The target is the ricin B lectin domain-containing protein of Polymorphospora rubra.

Target sequence: MRKVWKIAATMTLPAIAVLGLSTLTKTDSPNSSTPAPPATRSNSIVDTTAAGPFNIYNPVTGKCMDLVGAGAGRPGDPVIQYTCDNTEADNQRWYVDYRRGFSSFTIRNAKSGLCVDLPGTAAPANGTALIQRTCTPSPNDNQLFYFEDELLRNVKGDSCVAGADGNGATLGTYICLVADDHWWQLLW

Starting minibinder sequence: MNVLILLDEEGNVLDIEPVKDDEELIEEYVKEYAKEYGVEPTKTIKDLDYDDPEYQSYLKQYNERYR

Computed backbone of the complex, before any changes:
């Protein structure tokens, strides 16, 4: 059984083992089997600390966040869902780069080095597609996400990543509803 | 959730983000923000849920500034 990695501090039992995972910003445990880039000094605002890499798993669809094809793809390519692959060589592995002191993070693909992005500047239309794009250090970009319970919410877009229908379907965001396909978990 | 709200001298919302209870790191962020953008922000931290009308009001104000 794969362990769920939670970023939020609220854990159930045996919460201690899972809490170490969910409070990653405090524990700062970037000891992944894949070298993460150091916390960037190109972002003069706040240092970041990498966690992961993880599968980003939807327990309702049974699918994982993925990139089109088997490779790194290109900036602007859609972020999709696909049958989860437990190998670390796949393009379904993501770092969570949190800003220390914040609940929010960017989501960086381990193969491409690009970040999940919600195009636009504000509350986009329901179904707006997620893309990958050059990671930006600005708090004003739509690359900041956080978990609220198991909802993966975009900070500035005020929307939740929803599951889609089938392999290869592009993931998008919707107004955060009490809909069960909006749930995501970080798996090791 | 704890929410950081940064305001300018006119009360415009410069930033709104969920934060952890780590005041030292938040103060460092505010100082770097001031340096980067040439402003003197006022920091407020409130315990607001995402559906709280106050949170939504701040977020709307932020987004109108960046249209």

Every structure and binding outcome here comes from computational prediction, and none has been measured.

The binder's loop residue K20 pairs its backbone with target G101 and rests against G101 and F102. Is K20T predicted to favour binding?

Result: Yes, and this variant becomes the incumbent, the best design so far. T20 loses the F102 contact but keeps the pairing and adds a hydrogen bond to the G101 backbone. Its short hydroxyl side chain probably helps secure the two backbones together.

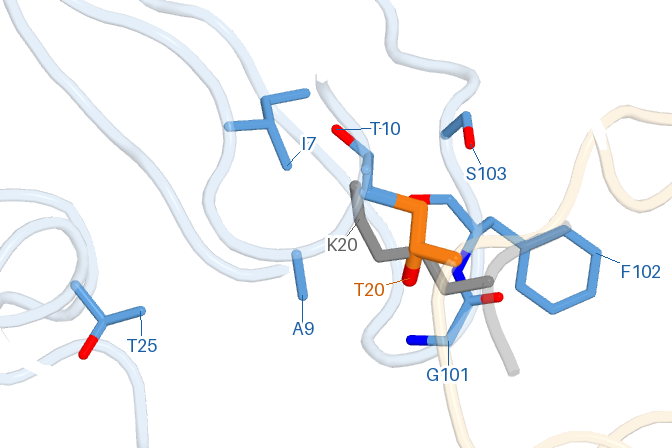
K20T near target G101, F102 and S103, with the old side chain gray, the new one orange and target residues blue. Dashes in these pictures mark polar contacts in a single prediction; the text counts only contacts that most of the models share.

Y62, in the binder's second helix, hydrogen-bonds to target N140 and the P139 backbone and lies against K156. Does Y62Q raise, lower or preserve predicted binding?

Result: It lowers it sharply. The variant cannot be placed reliably on the target. Glutamine can hydrogen-bond, but probably lacks the reach and broad surface of tyrosine.

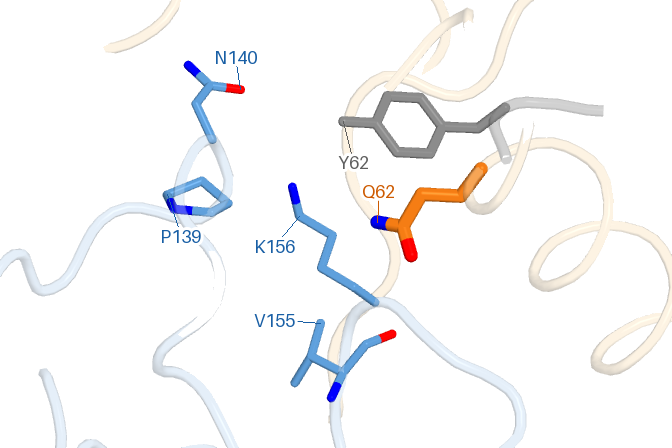
Y62Q near target P139, N140 and K156.

Further along that helix, Y66 only grazes target N140. After Y66W, how does predicted binding compare with the incumbent's?

Result: It is comparable, and the incumbent stays. W66 finds no lasting contact, and binder Y37 leaves target I45. The larger ring seems to add nothing at this edge.

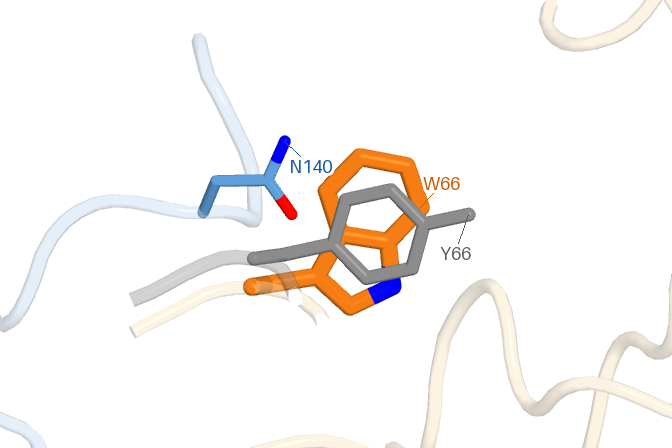
Y66W near target N140.

L59, also in the second helix, nestles against target K156 and D158. Is L59N a favourable change in the model?

Result: No, it is strongly unfavourable. No dependable binding arrangement emerges. Leucine probably covers the hydrocarbon parts of these charged residues in a way that polar asparagine cannot.

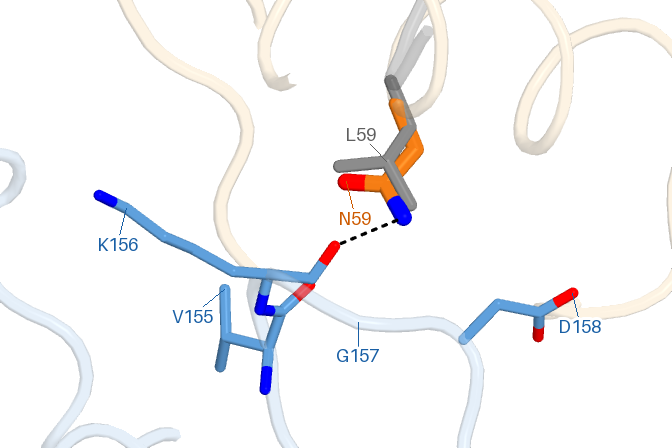
L59N near target V155, K156 and D158.

The binder's C-terminal R67 brushes target T121 and A122. What does R67Y do to predicted binding?

Result: It lowers it. Y67 only skims A122. Binder Y66 gains a hydrogen bond to target N140, while binder I26 loses target G101 and F102. The slight contacts at position 67 do not explain the decline.

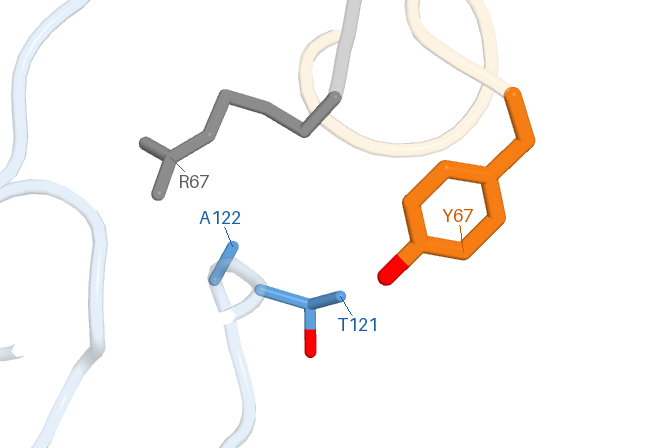
R67Y near target T121 and A122, with the old binder laid onto the new pose.

N63, in the second helix, touches target A122 and hydrogen-bonds to the K156 backbone. Following N63D, how is the binder expected to compare with the incumbent?

Result: It is expected to bind far worse, and its position becomes uncertain. Aspartate cannot donate a hydrogen bond as asparagine does, and its charge would probably sit poorly beside a backbone carbonyl.

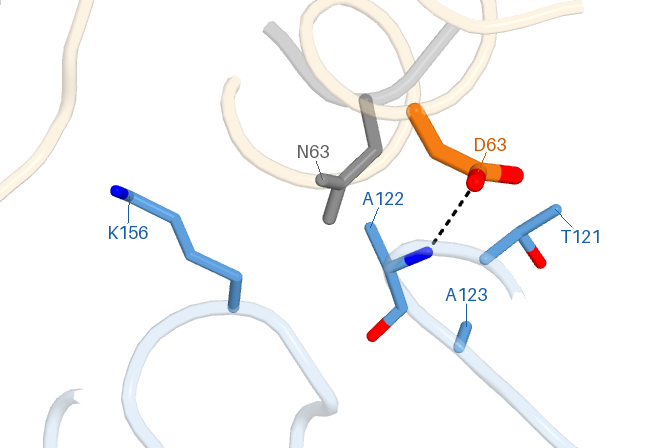
N63D near target A122, A123 and K156.

P18, in the binder's second strand, pairs its backbone with target S103 and fits against S103, S104, Y146 and V155. Is P18E predicted to help?

Result: No, it is very unfavourable. The model finds no trustworthy pose. A flexible, charged side chain is probably a poor substitute for a compact ring in this partly hydrophobic niche.

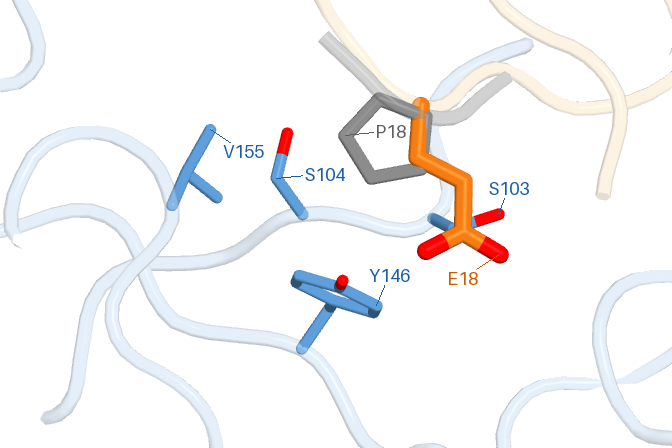
P18E near target S103, S104, Y146 and V155, with the variant laid onto the earlier design's pose.

Binder R67 remains in light contact with target T121 and A122. Does R67L raise, lower or preserve predicted binding?

Result: It lowers it. L67 just reaches A122, and binder N63 gains contact and a hydrogen bond with target A123. Binder I26 again leaves target G101 and F102, which may matter, though the link to the terminus is unclear.

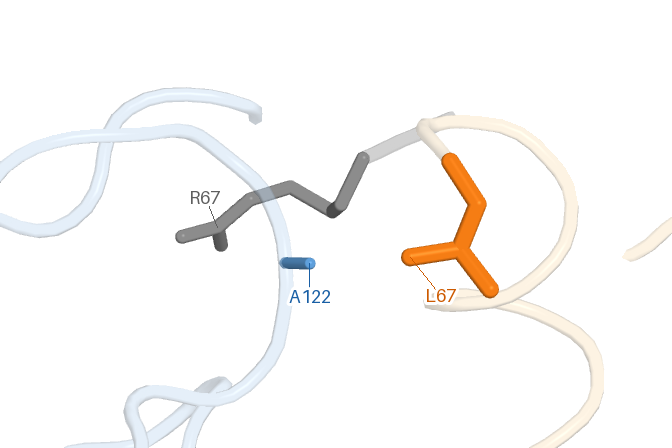
R67L near target A122, with the old binder laid onto the new pose.

Y55, in the second helix, makes only glancing contact with target Y146 and V155. After Y55K, how does modelled binding compare with the incumbent's?

Result: It is better, and the replacement is kept. K55 hydrogen-bonds to Y146 and forms a salt bridge with target D158, while binder D51 gains one with target R153. These polar interactions apparently outweigh the like charges now close together: K55 near R153, and D51 near target E148.

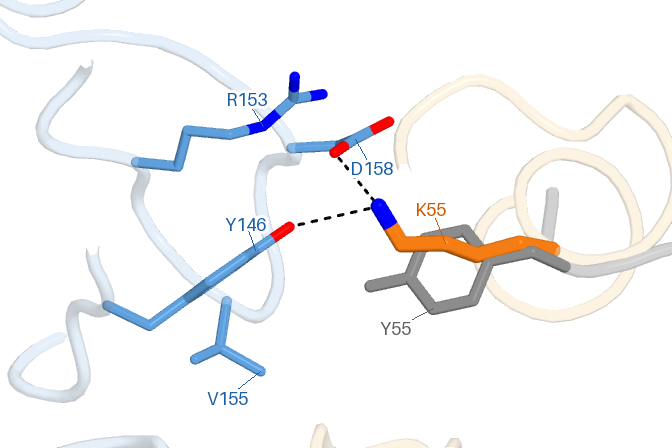
Y55K near target Y146, R153, V155 and D158.

Y29, in the binder's first helix, sits against target I45, V46 and F102. Is Y29F favourable for predicted binding?

Result: It is neutral, so Y29 stays. F29 touches the same hydrophobic residues, suggesting that the ring does the work and the hydroxyl is dispensable.

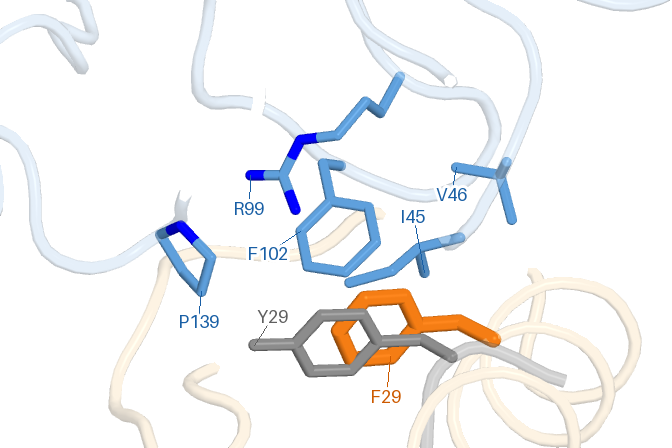
Y29F near target I45, V46 and F102.

With binder Y29 still against target I45, V46 and F102, does Y29H raise, lower or preserve computed binding?

Result: It lowers it. H29 keeps F102 but loses I45 and V46. The smaller, more polar ring probably covers this patch less well than tyrosine or phenylalanine.

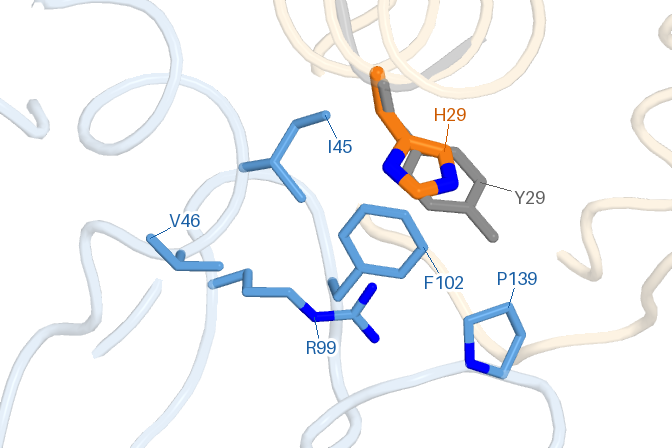
Y29H near target I45, V46 and F102.

Binder L59 lies against target K156 and D158. How is the L59F variant expected to compare with the incumbent?

Result: It is expected to bind much worse, with no reliable placement. Phenylalanine is hydrophobic like leucine, so this result and L59N together suggest that size and shape matter here.

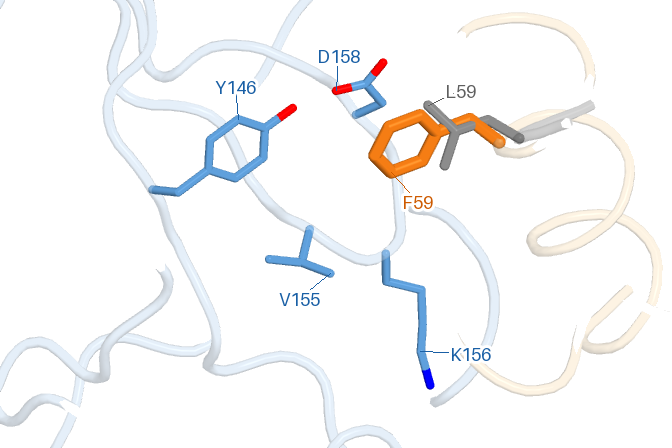
L59F near target V155, K156 and D158.

L25, in the first helix, leans on target R100 and G101. Is L25A a favourable change in the prediction?

Result: Yes, and the variant becomes the incumbent. A25 retains only the R100 contact, but binder D22 and E24 now form salt bridges with that arginine. Trimming the leucine plausibly gives R100 room to reach them.

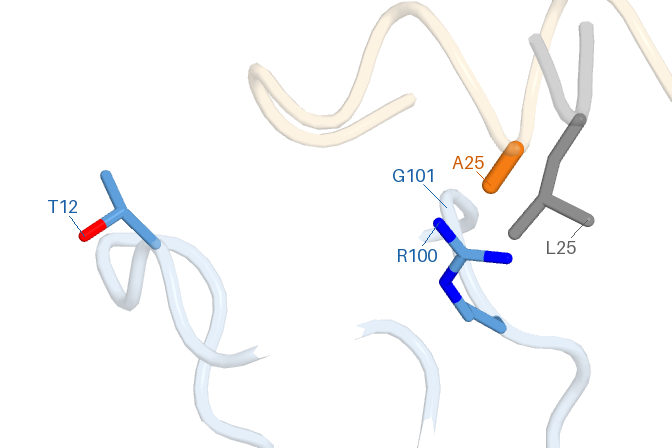
L25A near target R100 and G101.

E17, in the second strand, forms a salt bridge with target R99, hydrogen-bonds to S104 and touches F102. What does E17R do to predicted binding?

Result: It lowers it greatly. Of those partners, R17 keeps only F102. The binder shifts, and its E32 pairs with R99 instead. Losing the polar anchor probably hurts, and a positive charge near R99 may add repulsion.

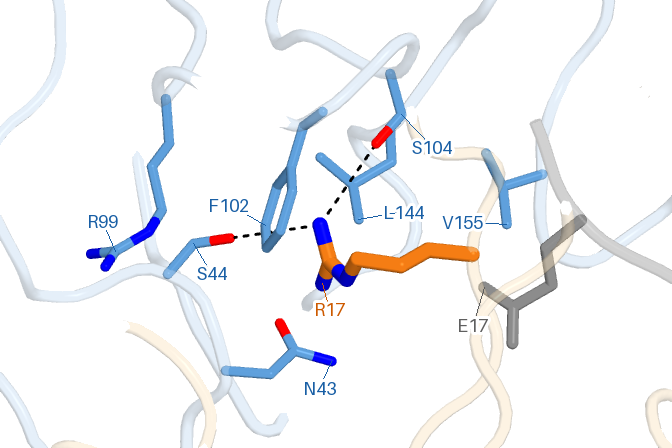
E17R near target R99, F102 and S104.

At the binder's terminus, R67 lightly meets target T121 and A122. Following R67F, how does predicted binding compare with the incumbent's?

Result: It is far worse, although F67 settles against A122. The contacts offer no clear explanation. Since tyrosine and leucine also fare worse, this end may prefer a charged, water-friendly side chain.

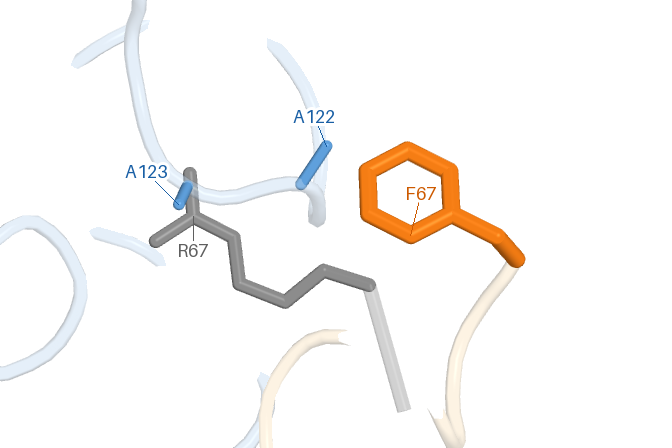
R67F near target A122 and A123, with the old binder laid onto the new pose.

The binder's loop residue Y50 touches target Y146 and E148, and its backbone hydrogen-bonds to R153. Is Y50F predicted to be favourable?

Result: Yes, and it is carried forward. F50 lies against E148 and R153 without that hydrogen bond. Elsewhere, binder N63 and Y66 gain hydrogen bonds to target A123 and T121, respectively. Removing the hydroxyl may let the binder seat differently, though the local contacts leave the cause unclear.

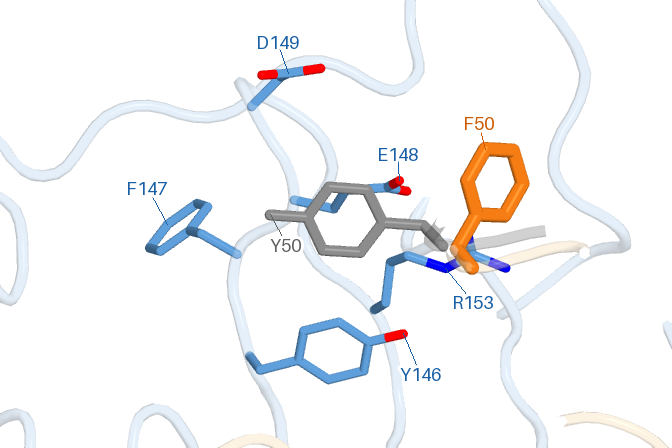
Y50F near target Y146, E148 and R153.

Binder E17 still bonds to target R99 and S104 and rests on F102. Does E17M raise, lower or preserve modelled binding?

Result: It lowers it steeply. M17 touches F102 and L144 but loses the salt bridge and hydrogen bond. Because methionine is uncharged, repulsion cannot explain both replacements here, and the missing carboxylate is the likelier shared cause.

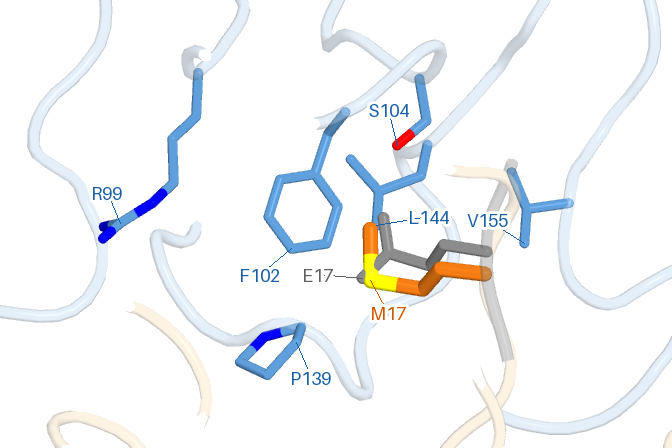
E17M near target R99, F102, S104 and L144.

Binder L59 continues to cover target K156 and D158. After L59Y, how is the binder expected to compare with the incumbent?

Result: It is expected to bind far worse. Y59 keeps D158 and hydrogen-bonds to the target's V155 backbone but loses K156, while the binder's first helix gives up contacts with target I45 and V46. As with phenylalanine, the ring probably fits poorly where leucine sits.

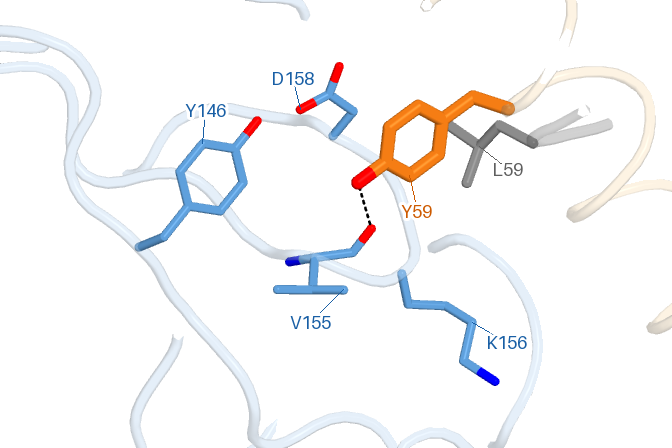
L59Y near target V155, K156 and D158.

The best design overall carries K20T, L25A, Y50F and Y55K. It is predicted to bind far better than the start, and its interface is modelled with confidence.

Final sequence: MNVLILLDEEGNVLDIEPVTDDEEAIEEYVKEYAKEYGVEPTKTIKDLDFDDPEKQSYLKQYNERYR

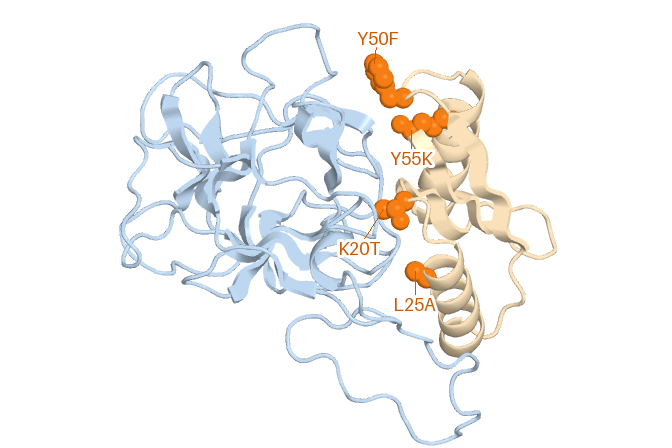
The whole final complex, with the target pale blue, the binder pale orange and side chains that differ from the start as orange spheres.

For this target, the predictions favour a binder that pairs its backbone with target G101 and S103, using proline at binder position 18 and threonine at 20. Position 17 needs an acidic side chain for target R99 and S104, and a small residue at 25 appears to let nearby acids reach target R100. The target's I45, V46 and F102 patch suits tyrosine or phenylalanine at 29.

Across the rest of the interface, the predictions favour phenylalanine at 50 against target E148 and R153, and lysine at 55 for target Y146 and D158. Target K156 is best met by leucine at 59, tyrosine at 62 and asparagine at 63. Position 66 tolerates tryptophan without gain. The changes to avoid are removing the charge at 17, adding an acid at 18 or 63, histidine at 29, asparagine or an aromatic ring at 59, glutamine at 62, and a hydrophobic or aromatic replacement for the terminal arginine.